# Designing a minibinder against a GFA family protein

The target was a GFA family protein from Roseobacteraceae.

Target sequence: MADCVEVSLGTKCWTGKTLRFAGGCHCGAIRVELETSRRPEDQILGACQCSFCRKHNARAFSDPSARLSITTSQYDALHLYEFGLCTSKQVICNRCGVYVAMILIDDEEVLSVLNIDALNERARFTQEARPRVYDNESKAERIQRRRQQWIPTTLVGWLN

Starting binder, 64 residues: GEEENIKRAKYILKKAKNMKLVQVYWAISYAKKLARKSSGKERKIYLEIIKELKKILKEKEKKQ

Folding the sequences together gives this model.
């Protein structure tokens, strides 16, 4: 019983319940869980055109109303890659090489963009990613955009 | 359980100056989640640990 209401321009479909999707890297060392109130086919996916993202063409997911958790059993499986202005960290598995998410960590919160194809049920996200270009943003504009658009995220567990 | 998580948080705080940045990032984020689910004395313990970890994190970030 879906209570989805299609809205013109920026279509959103709200189900009235929380949907949960699990995923992670290929070897399982990095795991994610996405919580969202919209159906997979109604999500808006992007393709960031920065120099790093153009090399993987991942379908990027962000939604400030969604929630993401990122869990790992071993901190040595995490590679947090940075480049350019170093405003975000690319979460890559050191063991299998799969790019999972991009995160921003500041004093008050963790925000992320998820590689939607890291989800086990990725095939349910049927839409094409739309190109996104951010080259002309100031640092301040970039941070404000991310706080408005990225996924509130929890890093789960103790890393010894 | 709850006692185990507090023990782990205290352990991380004790070792944090010598840990990798990623370990401190995770600890802060996870302790915040646990604090939101806690009340009373437990919540206060987590909040104090988070405060101290943030000081250590800022110090470590300056060295990079």
């Amino acid at each position: 019983m879906a209570d989805c209401v299609e809205v013109s321009l920026g279509t959103k479909c709200w189900t009235g319940k929380t949907l949960r999707f699990a995923g992670g890297c290929h070897c399982g060392a990095i795991r994610v869980e996405l919580e969202t109130s919209r159906r997979p086919e109604d999500q808006i996916l992007g393709a960031c055109q920065c120099s790093f993202c153009r090399k993987h063409n991942a379908r990027a997911f962000s939604d400030p109303s969604a929630r993401l958790s990122i869990t790992t059993s071993q901190y040595d499986a995490l590679h947090l890659y940075e480049f350019g202005l170093c405003t975000s960290k690319q979460v890559i598995c050191n063991r299998c090489g799969v790019y999972v998410a991009m995160i921003l960590i500041d004093d008050e919160e963790v925000l992320s963009v998820l590689n939607i194809d890291a989800l086990n049920e990725r095939a349910r996200f049927t839409q094409e990613a739309r190109p996104r270009v951010y080259d002309n943003e100031s640092k301040a504009e970039r941070i404000q955009r991310r706080r408005q658009q990225w996924i509130p995220t929890t890093l789960v567990g103790w890393l010894n | 359980g709850e006692e185990e998580n507090i023990k782990r948080a205290k352990y991380i705080l004790k070792k944090a100056k010598n840990m990798k940045l990623v370990q401190v990032y995770w600890a802060i984020s996870y302790a915040k989640k646990l604090a939101r689910k806690s009340s009373g004395k437990e919540r206060k313990i987590y909040l104090e640990i988070i405060k101290e970890l943030k000081k250590i994190l800022k110090e470590k970030e300056k060295k990079q």

All structures and effects on binding described here were computed, not measured.

## Along the target's C-terminal tail

The first variant was N5Y/Q23I. N5, in the binder's first helix, hydrogen-bonded to target W158, while Q23, in the second, lay against target Y75 and L159 and hydrogen-bonded to the L159 backbone. The pair ranked far worse than the starting design, which remained the baseline. The model could not place the variant confidently. Both mutations replaced a polar amide, and either could have been responsible.

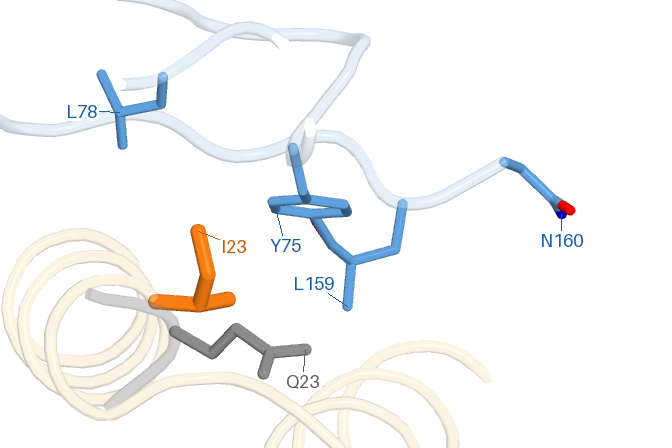
Q23I near target Y75, L78, L159 and N160, with the old side chain in gray, the new one in orange and target residues in blue, as in all the close-ups. These views use one predicted model apiece and draw its polar contacts as dashes; only those that persist from model to model count as bonds in the text.

I12T/S29Q changed an isoleucine resting on target W158 and a serine that touched target L155 and hydrogen-bonded to its backbone. Predicted affinity decreased. The binder shifted: T12 reached target L159 as well as W158, and Q29 moved to target I105 and the D106 backbone. Among the losses was a backbone-to-backbone hydrogen bond between binder Y30 and target L155, suggesting that the new contacts came at the expense of a close fit along the tail.

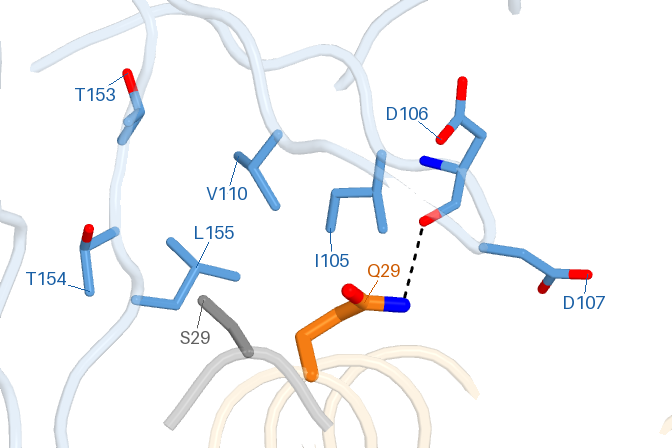
S29Q with target I105, D106, D107, V110 and T153 to L155.

Binder A31 only grazed target W158. The mutation A31R was computed to be highly unfavorable, and no reliable pose emerged. A long, charged side chain may not have fit where a methyl group had been.

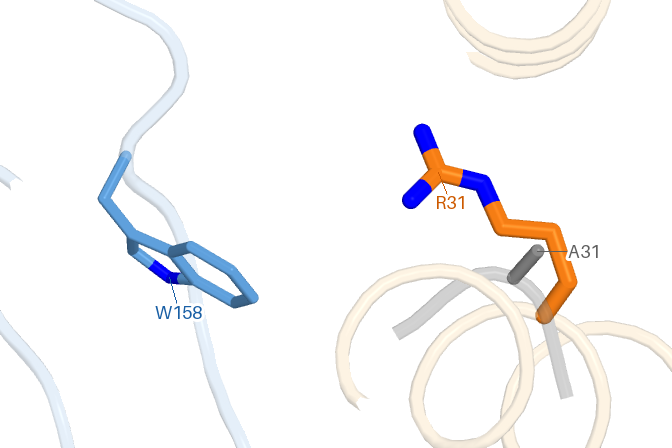
A31R beside target W158.

Next came Y11H/S29T, altering a binder tyrosine that brushed target N160 and the serine bonded to target L155. This ranked far below the baseline and left the binding mode uncertain. Threonine keeps a hydroxyl, but its extra methyl might have crowded the backbone contact. The histidine could also have been the cause.

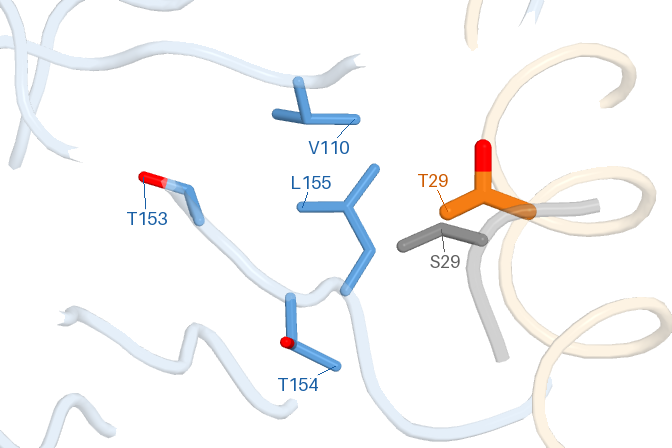
S29T with target V110, T153, T154 and L155.

L34M replaced another binder residue that leaned on target W158. Predicted affinity fell sharply, with no dependable model of the complex. Methionine is also hydrophobic, so leucine's branched shape may have mattered, though there were no new contacts to confirm this.

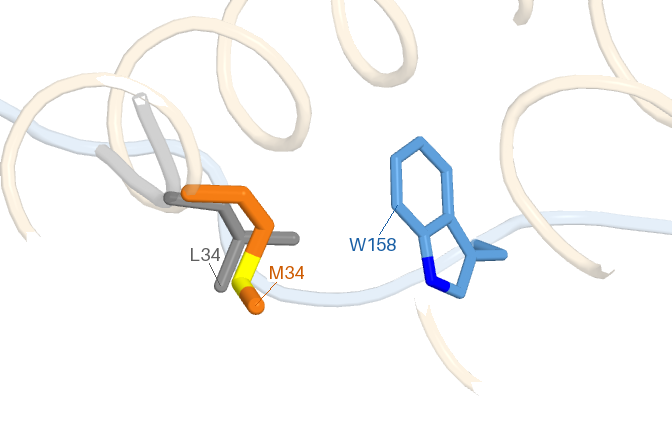
L34M beside target W158, with the variant overlaid on the baseline pose.

## Around target E108, Y75 and N160

In K32E/K58Y, the first binder lysine had hydrogen-bonded to the backbone of target E108, and the second had no consistent target contact. The combination was computed to be strongly unfavorable and could not be positioned with confidence. Repulsion between a new glutamate and the target's acidic D107, E108 and E109 is plausible, although K32E was not tested alone.

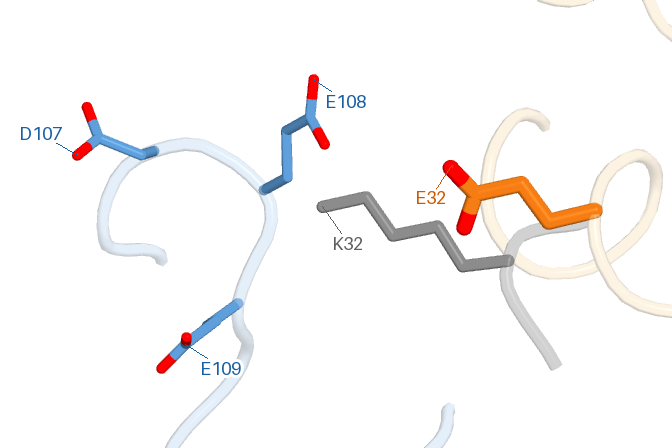
K32E next to target D107, E108 and E109.

Q23V changed only the binder glutamine that touched target Y75 and bonded to the L159 backbone. It ranked better and became the new baseline. Valine kept contact with both target residues but gave up the hydrogen bond, and binder W26 lost its packing against target V156. A compact nonpolar group apparently suited the space between an aromatic ring and a leucine well enough to outweigh those losses.

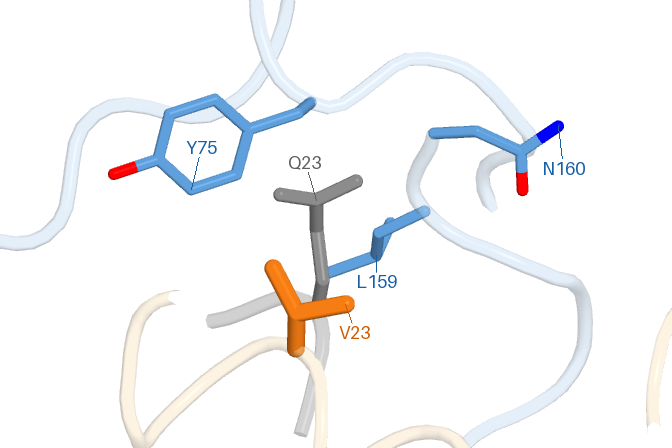
Q23V with target Y75, L159 and N160.

Binder R8 lay against target W158 and hydrogen-bonded to N160. With R8N, predicted affinity was essentially unchanged, and the mutation was not kept. Asparagine still touched W158, but the N160 bond disappeared, as did binder I12's contact with W158. Arginine's length and charge seemed dispensable here.

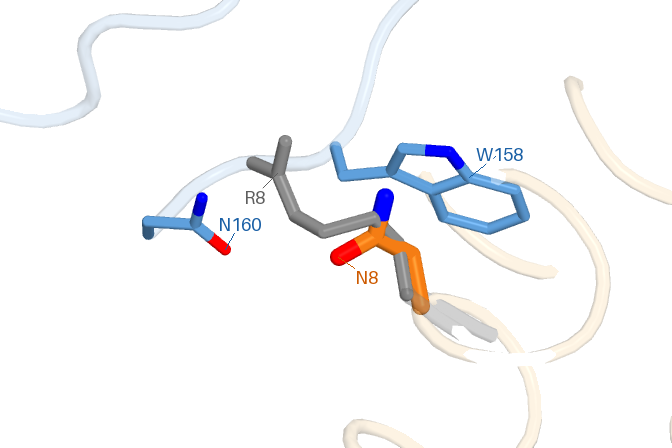
R8N with target W158 and N160.

S29Y put an aromatic ring in place of the small binder residue bonded to target L155. The variant ranked much worse. Tyrosine touched target E109, V110 and L155 and hydrogen-bonded to the T153 backbone. However, binder V23 lost target Y75, and binder W26 lost both target I70 and its hydrogen bond to the V156 backbone. The ring probably won its local contacts by displacing the rest of the helix.

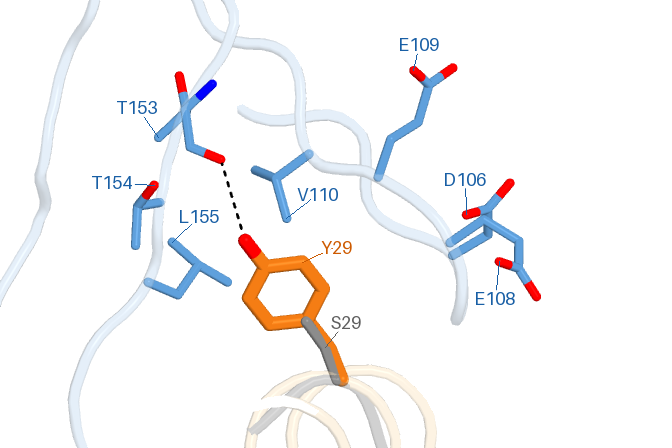
S29Y with target D106, E108 to V110 and T153 to L155, with the previous binder overlaid on the new pose.

## The binder's first two helices and target W158

N5H/V23K changed the binder's hydrogen-bonding partner for target W158 and the valine against target Y75 and L159. A large decrease in predicted affinity followed, and the model found no convincing pose. Lysine's charge may have been out of place on that hydrophobic patch, or histidine may have failed to reproduce asparagine's bond.

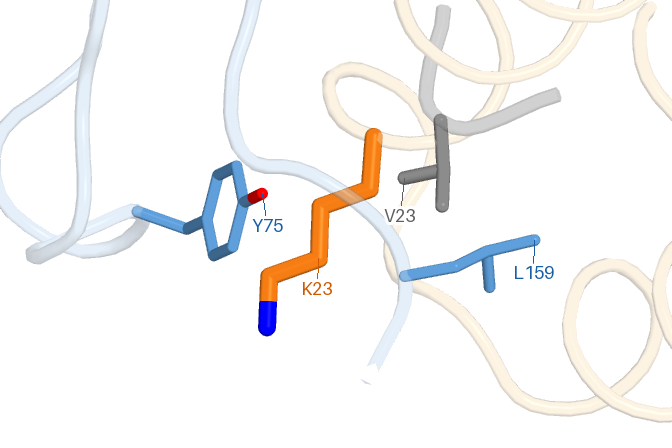
V23K with target Y75 and L159.

R8Q/K33H replaced the binder arginine on target W158 and N160, along with a lysine resting on target T154. Predicted affinity increased, and both mutations joined Q23V in the baseline. Q8 still touched W158, without the N160 bond, and H33 stayed on T154. Elsewhere, binder K20 gained contact with target Y75 and binder W26 regained target V156, while binder K54 lost packing against target E108. Two shorter, largely neutral side chains may have let the helices settle better, but neither could be credited individually.

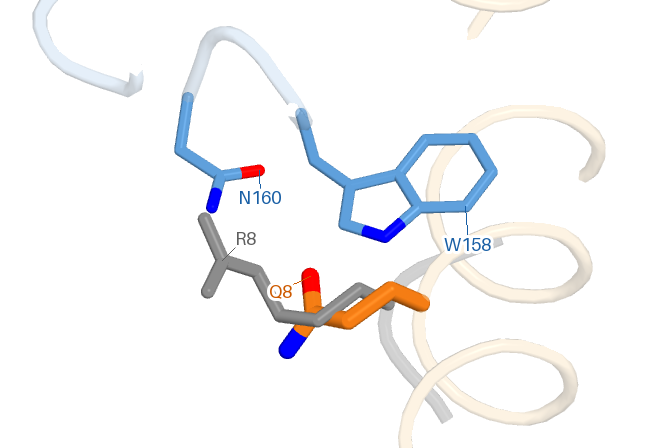
R8Q with target W158 and N160.

N5R changed just the binder asparagine bonded to target W158. It was computed to be very unfavorable. Arginine made no lasting target contact, binder Q8 came away from W158, and binder K20 and V22 lost target Y75. A new hydrogen bond from binder W26 to the target G157 backbone did not compensate. The short asparagine likely helped hold the first helix in position against the tail.

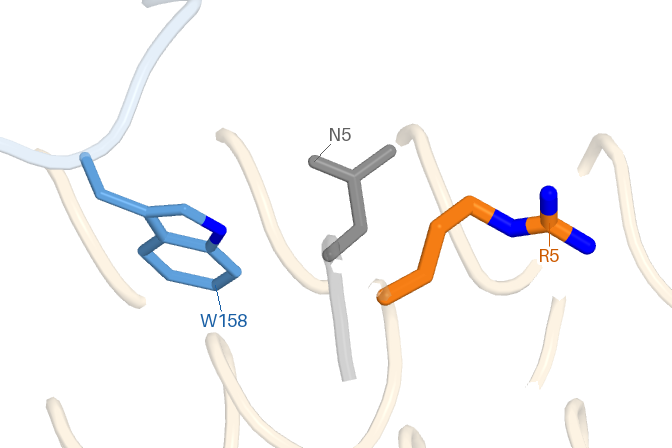
N5R beside target W158.

## The hydrophobic patch under the binder's second helix

Binder W26 sat among target I70, T72, L78, L155, V156 and L159 and hydrogen-bonded to the V156 backbone. The W26F variant ranked better than the baseline and replaced it. Phenylalanine lost I70 and the hydrogen bond but kept the remaining packing. Binder Y25 now reached target L80 and K89, and binder Q8 bonded to target N160, although the salt bridge from binder K54 to target E108 was lost. The smaller ring may have filled the patch while letting its neighbors approach more closely.

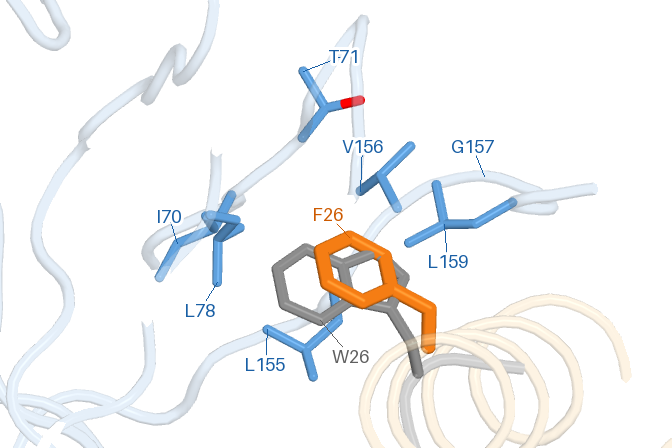
W26F with target I70, T71, L78, L155 to G157 and L159.

N5R/V23M again changed the binder asparagine on target W158, this time together with the valine on target Y75 and L159. Predicted affinity dropped steeply, and the binder's placement became uncertain. Since N5R had been damaging by itself, the result said little about methionine.

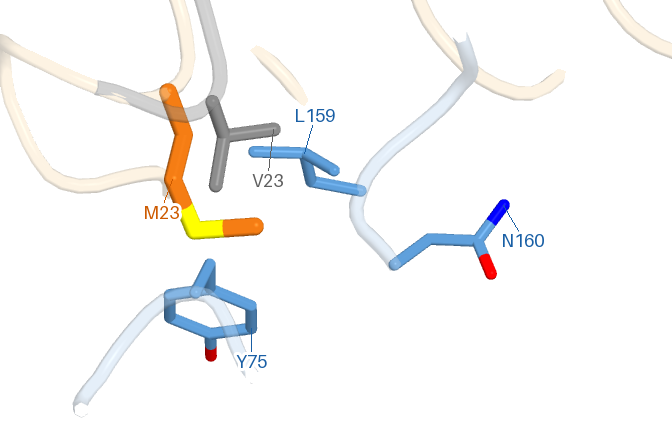
V23M with target Y75, L159 and N160, with the variant overlaid on the baseline pose.

Binder Y30 covered target V156, G157 and W158, and its backbone hydrogen-bonded to that of L155. Y30L ranked far worse, yielding no trustworthy pose. Leucine could in principle make the same backbone bond, so the likelier cause was losing the broad, flat ring against the tail.

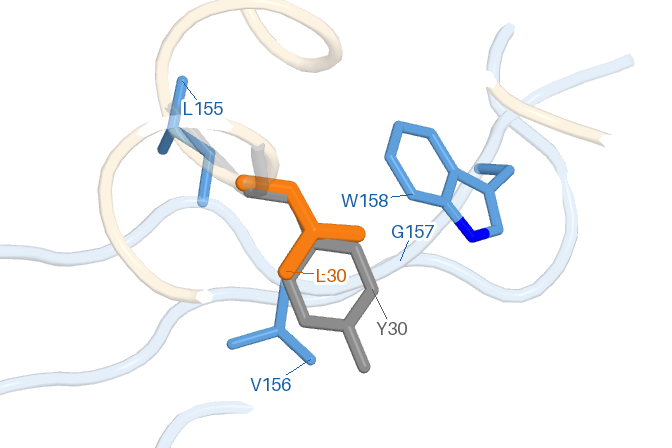
Y30L with target L155 to W158, with the variant overlaid on the baseline pose.

F26I/S29M changed both the binder's ring in the hydrophobic patch and its serine on target L155. The pair was computed to be markedly unfavorable, with no well-defined complex. Isoleucine may have underfilled the patch, and methionine may have been too large, as tyrosine seemed to be at that position.

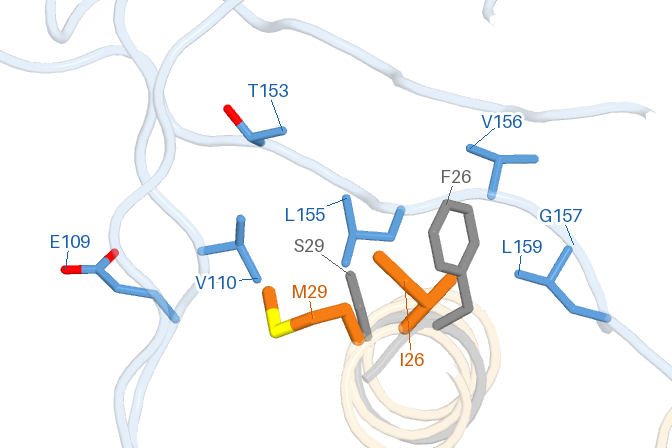
F26I/S29M with target E109, V110, T153, L155 to G157 and L159, with the variant overlaid on the baseline pose.

## The interface as a whole

The best design carried R8Q/Q23V/W26F/K33H. It ranked far better than the starting binder, and its interface was predicted with confidence.

Final sequence: GEEENIKQAKYILKKAKNMKLVVVYFAISYAKHLARKSSGKERKIYLEIIKELKKILKEKEKKQ

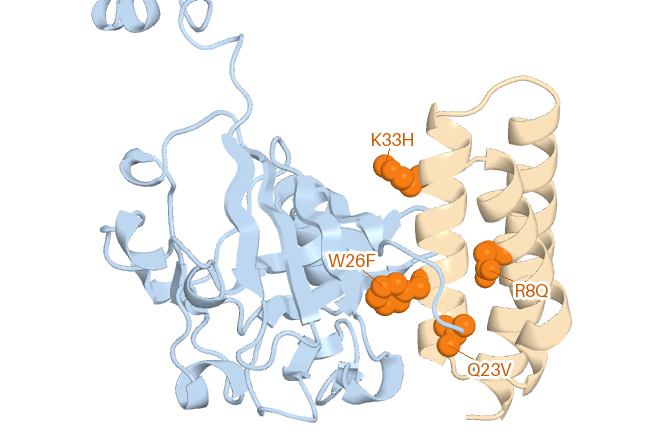
The final complex, with the target in pale blue, the binder in pale orange and the side chains that differ from the start as orange spheres.

The predictions favored a binder that closely followed the target's C-terminal tail. Target W158 was surrounded by binder N5, Q8, A9, I12, A27, Y30 and L34. The preferred side chains there were a short hydrogen-bonding amide at 5, an aromatic ring at 30 and leucine at 34, with alanine nearby at 31. Position 8 was more tolerant.

On the neighboring hydrophobic surface, the predictions favored valine at binder position 23 and phenylalanine at 26, each of which surrendered a hydrogen bond yet ranked better. Small, polar serine was preferred at 29 against target L155, though only tyrosine was tested there alone. Histidine at 33 was favored in combination with glutamine at 8, and more tentative evidence supported lysine at 32 beside the target's acidic loop.

The changes to avoid, by these predictions, were replacing binder N5, Y30 or L34, adding bulk at 29 or 31, and possibly placing a negative charge at 32. Extra contacts at one position did not help when the fit along the tail suffered.